# Single replacements in a nanobody designed against ribosomal protein uL18

Target, from large ribosomal subunit protein uL18 of Dehalococcoides mccartyi: MAKVNAREARIVRHERLRKKVSGTEARPRLCVFRSIENIYTQVINDNCGSTLVQASTKDAELKAELDGKTKTEQAVVIGNLIAKRSLEAGISEVVFDRGGYKYHGRVKALAEAARSGGLKF

Starting nanobody (VHH): EVQLVESGGGLVQPGGSLTLSCAASGFTFSLGQMAWYRQAPGKKRELVAGIPTSGIALYMDSVKGRFTISRDNAKNSVYLQMNSLRAEDTAVYYCATLRERGGKEYEVWGQGTLVTVSS

Computed backbone of the complex, before any changes:
Amino acid sequence: MAKVNAREARIVRHERLRKKVSGTEARPRLCVFRSIENIYTQVINDNCGSTLVQASTKDAELKAELDGKTKTEQAVVIGNLIAKRSLEAGISEVVFDRGGYKYHGRVKALAEAARSGGLKF
Amino acid sequence: EVQLVESGGGLVQPGGSLTLSCAASGFTFSLGQMAWYRQAPGKKRELVAGIPTSGIALYMDSVKGRFTISRDNAKNSVYLQMNSLRAEDTAVYYCATLRERGGKEYEVWGQGTLVTVSS
């Protein structure tokens, strides 16, 4: 007879209590997805599924600016860029969705740069 | 040991549909983020779609509106429904998850499944 141990039960319960994040036109969702080599961010209106603004370390136009930087420094560049593009699109307030990542490292660097760049969340 | 096994690739005509599957084992699947990547011949591997454990899926612009990522935690599986396929979608598709061990992050990849979109 299989038995859920206390550690697994705590992990499942914690996941269930995680906030659901959904963005609207007025307050879209700023989401982050990261791989080992790259970080991707999008500002999304979840009511219609539209990506309103995006930035990532895969953007070819950023190659020169990203060259020579650490992954964390690159996350700062992306955070500043998503904030700039969002403000240019008339978006100043977002709901942050860290995508299940811990708030540290590249995710934290991106978020703090976006906040410093003028996004409210 | 974490293992990911993709399946469902094949030859399909432009405008067609295909569903990819990824079976996962060796970790608490419900807590893992899952992603699909693809690598076209001569190109670097690129993110297609990601699905976090508790959030709404994220899609790259090239596939948004055409592809849907979903997960079935009971089956330890992630899926990629691909509709309105185009020649530029031809690639080897990989399932991946980002893991952490002892404070260090690493990715686990499947072996890939080939999708060919050709008339």
């Amino acid at each position: 007879m299989a038995k859920v141990n206390a550690r697994e039960a705590r992990i499942v319960r914690h996941e269930r209590l995680r906030k659901k994040v959904s963005g609207t036109e007025a307050r879209p969702r700023l989401c982050v997805f990261r791989s080992i080599e790259n970080i991707y961010t999008q500002v999304i209106n979840d009511n219609c599924g539209s990506t309103l603004v995006q930035a990532s370390t895969k953007d070819a136009e950023l190659k020169a600016e990203l060259d020579g930087k650490t992954k964390t420094e690159q996350a700062v560049v992306i955070g500043n860029l998503i904030a700039k593009r969002s403000l240019e699109a008339g978006i100043s307030e977002v709901v942050f969705d860290r995508g299940g990542y811990k708030y540290h490292g590249r995710v934290k660097a991106l978020a703090e740069a976006a906040r410093s760049g003028g996004l409210k969340f | 040991e974490v293992q990911l096994v993709e399946s469902g690739g094949g030859l399909v005509q432009p405008g067609g549909s295909l569903t990819l599957s990824c079976a996962a084992s060796g970790f608490t699947f419900s807590l893992g983020q899952m992603a699909w990547y693809r690598q076209a011949p001569g190109k670097k591997r690129e993110l297609v779609a990601g699905i976090p454990t508790s959030g709404i899926a994220l899609y790259m612009d090239s596939v948004k509106g055409r592809f849907t990522i979903s997960r079935d935690n009971a089956k330890n599986s992630v899926y990629l429904q691909m509709n309105s396929l185009r020649a530029e979608d031809t690639a080897v598709y990989y399932c991946a998850t980002l893991r952490e061990r002892g404070g260090k992050e690493y990715e686990v990849w499947g072996q890939g499944t080939l999708v060919t979109v050709s008339s």

The site centred on target strand residues Phe33, Arg34, Tyr40 and Gln42, flanked by loop residues Ile36 and Tyr101. The starting binder met this surface with all three CDR loops and part of its framework. Numbering is sequential along each chain and follows no antibody scheme. All structures and effects on binding were computed, not measured, and may be mistaken.

Each step made one replacement in the baseline, the best design up to that point.

## Step 1: Leu31→Ser

Leu31→Ser in CDR1 left predicted affinity about the same and was not kept. The leucine had only grazed target Glu15, and serine made no steady contact, so there was apparently little to lose.

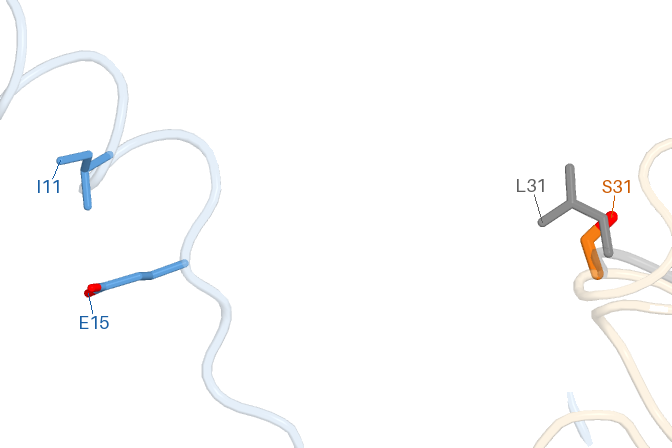
Leu31→Ser near target Ile11 and Glu15, with the old side chain gray, the new one orange and target residues blue. Each close-up shows one of several predicted models, with close polar atoms joined by dashes; the description keeps to bonds found in a majority of the models.

## Step 2: Glu107→Pro

Glu107→Pro in CDR3 was predicted to improve binding and entered the baseline. Both residues lay against target Ile36, but a nonpolar ring plausibly suited that hydrophobic neighbour better than a carboxylate.

The pose also shifted, so the benefit may not have been purely local. Binder Tyr37 gained packing and a hydrogen bond with target Ile36, and binder Pro52 reached target Phe33. Binder Ile56, Tyr59 and Met60 lost contacts with target Arg29, Gln42 and Tyr40, respectively.

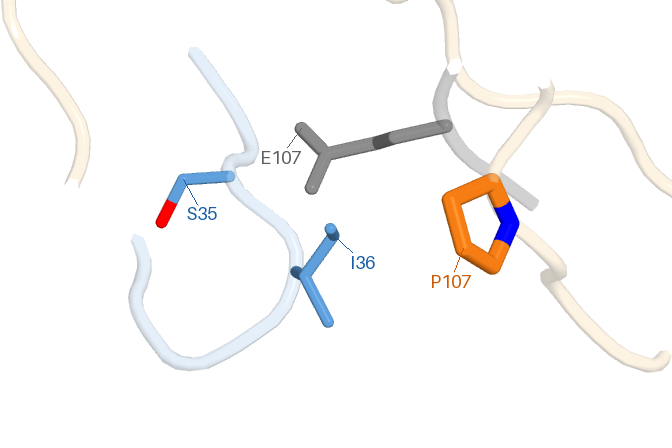
Glu107→Pro beside target Ser35 and Ile36.

## Step 3: Gln33→Glu

With Gln33→Glu in CDR1, the modelled interface was about as good as before, and glutamine stayed. Both residues touched target Phe33, Arg34 and Tyr101 and hydrogen-bonded to the Arg34 backbone. Glutamate added a salt bridge to Arg34 and a hydrogen bond to Tyr101, gains perhaps offset by the cost of burying a charge.

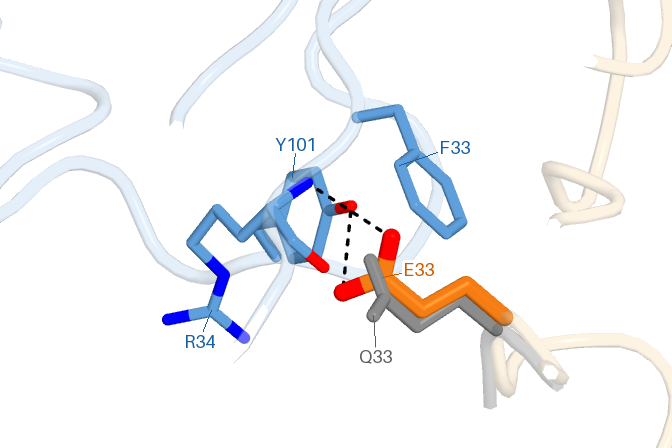
Gln33→Glu with target Phe33, Arg34 and Tyr101.

## Step 4: Leu98→Phe

Leu98→Phe in CDR3 was expected to reduce affinity sharply and was discarded. Leucine had fitted against target Arg34, Ser35 and Ile36, whereas phenylalanine kept only the latter two. Binder Ser54, Ile56 and Glu100 also lost hydrogen bonds to target Asp97, Gln42 and His104, suggesting that the larger, rigid ring disturbed the wider fit.

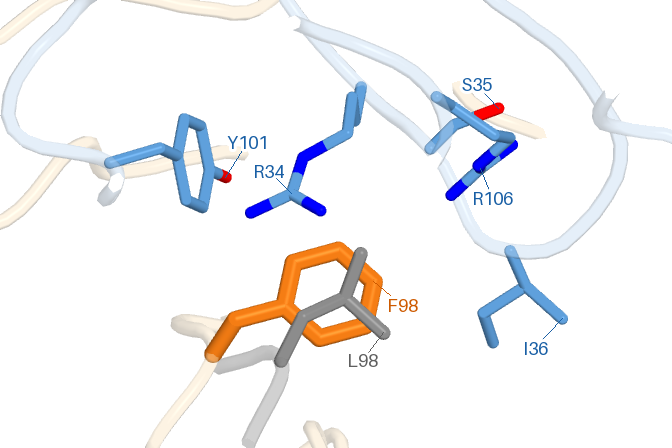
Leu98→Phe among target Arg34, Ser35, Ile36, Tyr101 and Arg106.

## Step 5: Pro52→Trp

The modelled interface deteriorated with Pro52→Trp in CDR2, so proline was retained. Proline had contacted target Phe33; tryptophan also reached Cys31, Val32 and Gly99 and hydrogen-bonded to the Val32 backbone. The pose shifted, bringing binder Met60 onto target Tyr40 but breaking the bonds from binder Ser54 and Ile56 to target Asp97 and Gln42. The extra bulk probably displaced more than it contributed.

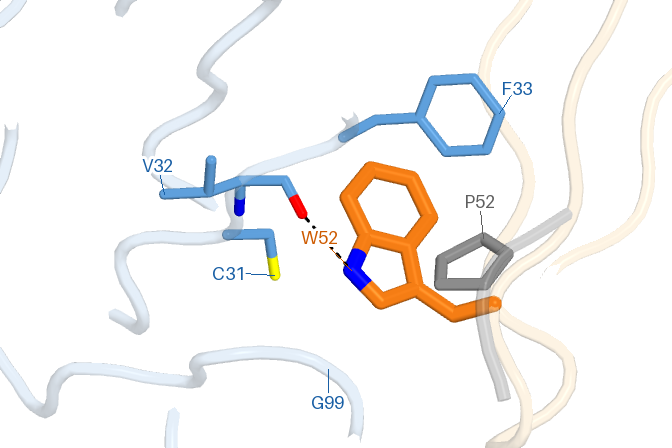
Pro52→Trp with target Cys31, Val32, Phe33 and Gly99, the old binder laid onto the new pose.

## Step 6: Glu105→Tyr

Predicted affinity was lower for Glu105→Tyr in CDR3, which was dropped. Tyrosine touched target Arg34 and Tyr101 and bonded to the Lys102 backbone, but gave up glutamate's salt bridges to Arg34 and Arg106. Binder Glu100 also switched its salt bridge from target Arg34 to Lys102 and lost its bond to His104. This basic patch appeared to prefer a negative charge to aromatic packing.

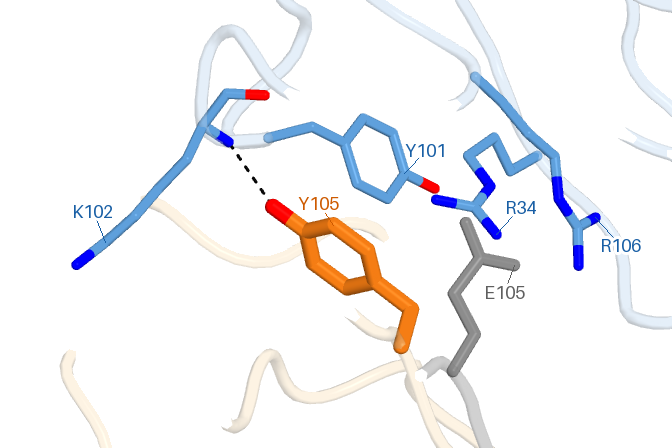
Glu105→Tyr near target Arg34, Tyr101, Lys102 and Arg106.

## Step 7: Ile56→Gly

Ile56→Gly in CDR2 was expected to enhance affinity and was carried forward. The backbone hydrogen bond to target Gln42 survived, while packing against target Ile44 disappeared, as did that of binder Leu58 against Gln42. These losses did not explain the gain; glycine may have allowed a less strained loop conformation.

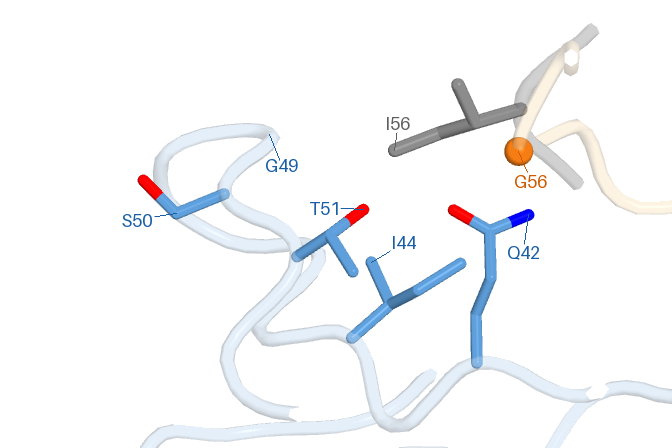
Ile56→Gly with target Gln42, Ile44, Gly49, Ser50 and Thr51.

## Step 8: Ile51→Leu

With Ile51→Leu in CDR2, the modelled interface improved, giving a new baseline. Neither residue did more than brush target Phe33. Elsewhere, the backbone of binder Gly55 gained a hydrogen bond to target Arg29, and binder Glu100 settled against target Tyr101. The effect was probably indirect, arising from how the side chain supported the loop.

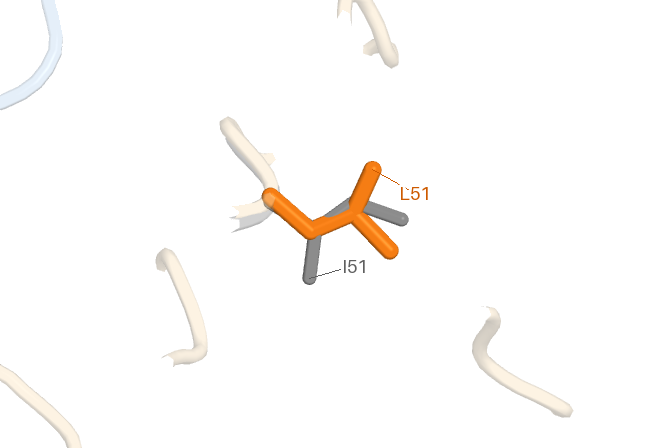
Ile51→Leu, with no target residue close enough to be drawn.

## Step 9: Ser54→Gly

Ser54→Gly in CDR2 made little difference to predicted binding and was not adopted. Glycine kept the backbone hydrogen bond to target Arg29 but lost serine's packing against Lys20 and Arg29 and its bond to Asp97. Those side-chain contacts therefore seemed dispensable.

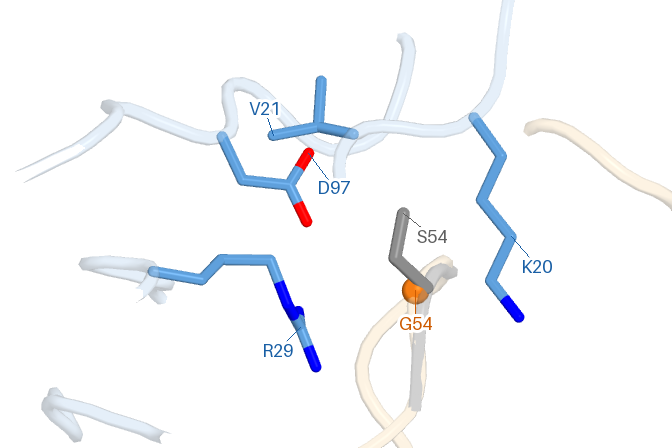
Ser54→Gly near target Lys20, Val21, Arg29 and Asp97.

## Step 10: Gly103→Glu

Gly103→Glu in CDR3 was predicted to impair binding and was set aside. Glutamate rested against target His104, which glycine had hardly reached, and binder Leu58 regained target Gln42. However, binder Thr53 lost its hydrogen bond to the target Gly99 backbone, and binder Ser54 lost target Lys20 and Asp97. An altered CDR3 shape may have unsettled CDR2, although step 9 argued against the Ser54 losses as the cause.

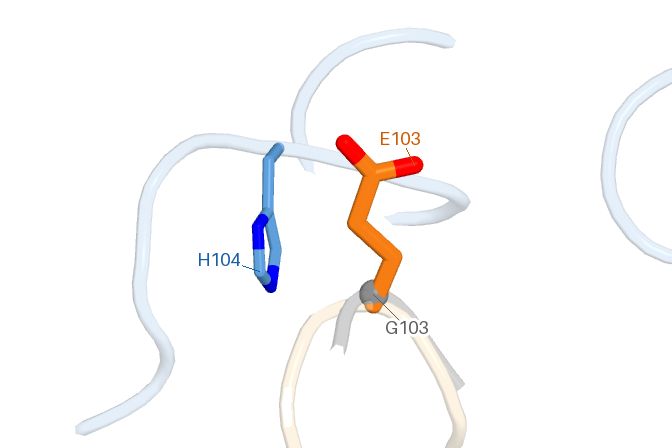
Gly103→Glu beside target His104.

## Step 11: Leu31→Ser

Repeated on the current baseline, Leu31→Ser again left predicted affinity essentially unchanged, and leucine remained. It had skimmed target Glu15, Gly99, Gly100 and Tyr101, and serine skimmed all but Glu15, consistent with a peripheral position.

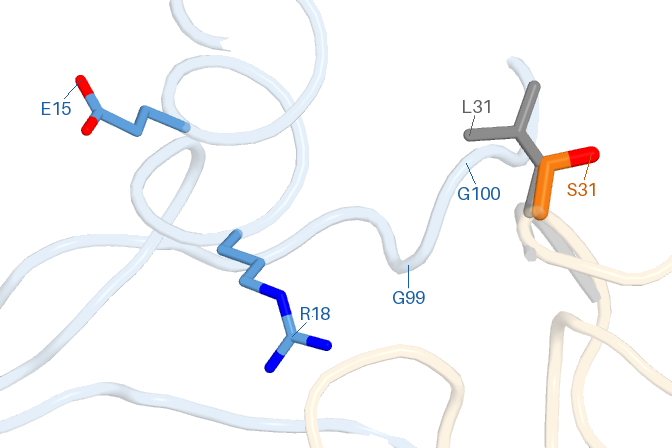
Leu31→Ser near target Glu15, Arg18, Gly99 and Gly100.

## Step 12: Leu58→Gln

Predicted affinity was much lower with Leu58→Gln in CDR2, which was rejected. Glutamine still touched target Phe33 and Tyr40 and added Gln42, but a polar amide was probably a poor partner for the two aromatic rings. Binder Pro52 and Ser54 also parted from target Cys31 and Lys20, and binder Leu98 lost its backbone bond to target Tyr101.

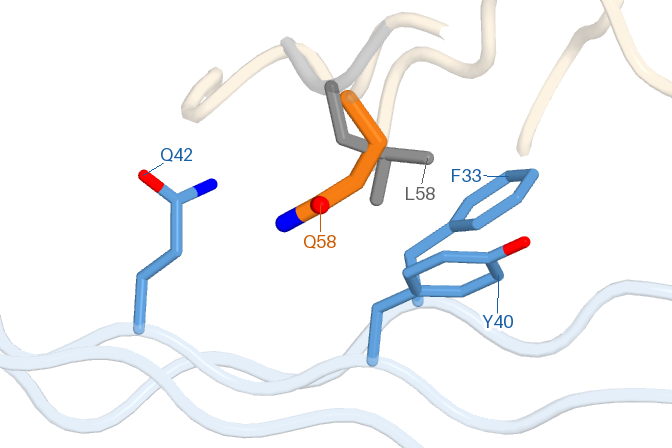
Leu58→Gln with target Phe33, Tyr40 and Gln42, the old binder laid onto the new pose.

## Step 13: Glu100→His

Glu100→His in CDR3 was predicted to impair binding severely, and the baseline stood. Glutamate had formed a salt bridge with target Arg34, lain against Tyr101 and bonded to the Lys102 backbone. Histidine held no steady contact, and binder Thr53 and Ser54 lost target Gly99 and Lys20. As at position 105, removing an acid near Arg34 appeared costly.

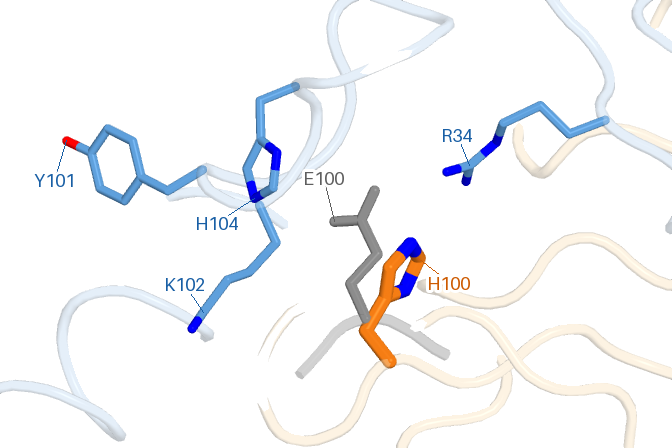
Glu100→His among target Arg34, Tyr101, Lys102 and His104.

## Step 14: Gly50→Leu

The modelled interface deteriorated greatly with Gly50→Leu in CDR2, and glycine was kept. Glycine had sat just within reach of target Phe33. The variant could not be placed reliably on the target, leaving no contacts to compare; there may have been no room for leucine.

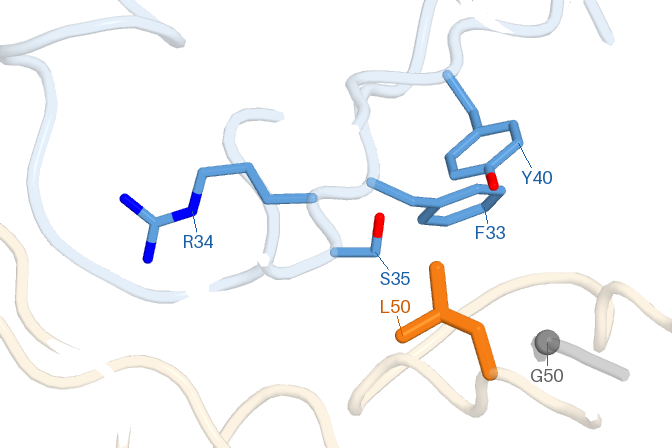
Gly50→Leu with target Phe33, Arg34, Ser35 and Tyr40.

## Step 15: Gly32→His

Gly32→His in CDR1 was expected to have little effect on affinity and was not retained. Histidine made fuller contact with target Tyr101, and binder Leu31 gained a backbone-to-backbone bond with target Gly100. Binder Thr53 lost its bond to target Gly99 and binder Ser54 left target Lys20, so the changes may have cancelled.

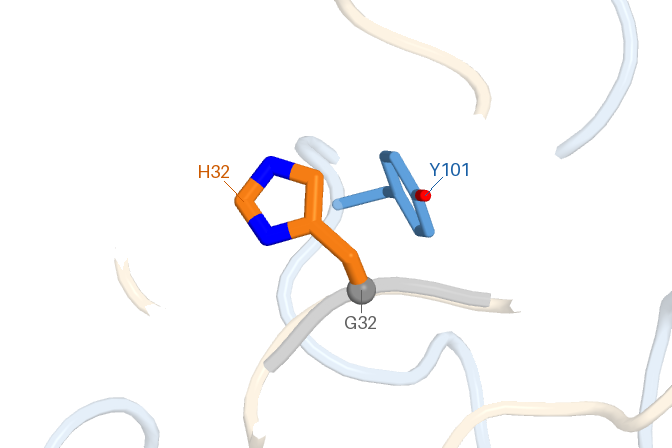
Gly32→His beside target Tyr101.

## Step 16: Gln33→Asn

Gln33→Asn gave far lower predicted affinity and was discarded. Asparagine still contacted target Phe33 and Tyr101, but bonded to the backbone of Gly99 instead of Arg34. Binder Leu98 gained target Ser35, yet it and binder Glu100 lost their contacts with Tyr101, and binder Ser54 lost target Lys20. Because glutamate had kept the Arg34 bond and been tolerated, side-chain length seemed to matter more here than charge.

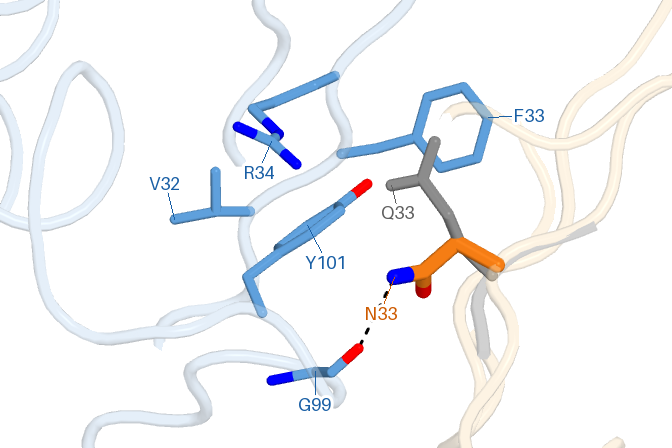
Gln33→Asn among target Val32, Phe33, Arg34, Gly99 and Tyr101.

## The best design

The best design carried Glu107→Pro, Ile56→Gly and Ile51→Leu. Its interface was modelled with confidence, and its predicted affinity was far higher than that of the start.

Final nanobody: EVQLVESGGGLVQPGGSLTLSCAASGFTFSLGQMAWYRQAPGKKRELVAGLPTSGGALYMDSVKGRFTISRDNAKNSVYLQMNSLRAEDTAVYYCATLRERGGKEYPVWGQGTLVTVSS

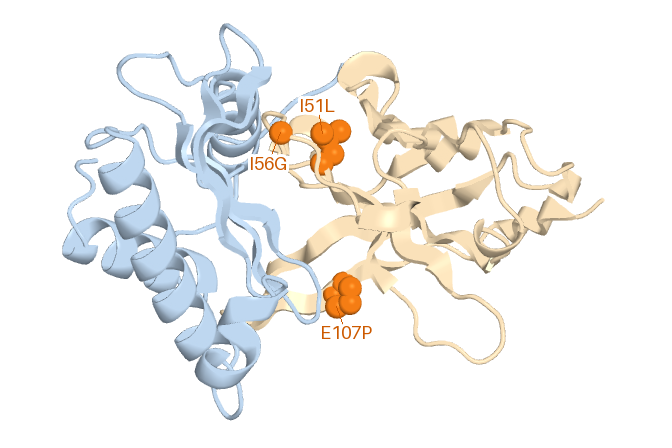
The final complex, with the target pale blue, the binder pale orange and side chains that differ from the start as orange spheres.

## What the predictions favored

The predictions favored nonpolar cover for the target's hydrophobic residues. Binder Ala35, Leu47, Pro52 and Leu58 surrounded target Phe33, with both leucines also meeting Tyr40, while binder Pro107 and Trp109 covered target Ile36. The basic patch around target Arg34 and Arg106 was best served by acids at binder positions 100 and 105, alongside leucine at 98. Binder position 33 appeared to need the reach of glutamine or glutamate to bond with the Arg34 backbone.

In CDR2, which hydrogen-bonded through its backbone to target Arg29 and Gln42, the models preferred leucine at 51 and glycine at 56. Binder positions 31, 32 and 54 tolerated the replacements tried. The predictions argued against added bulk at 50, 52 or 98, glutamate at 103, a polar amide at 58, a shorter side chain at 33 and the loss of either acid, even where the replacement brought new contacts.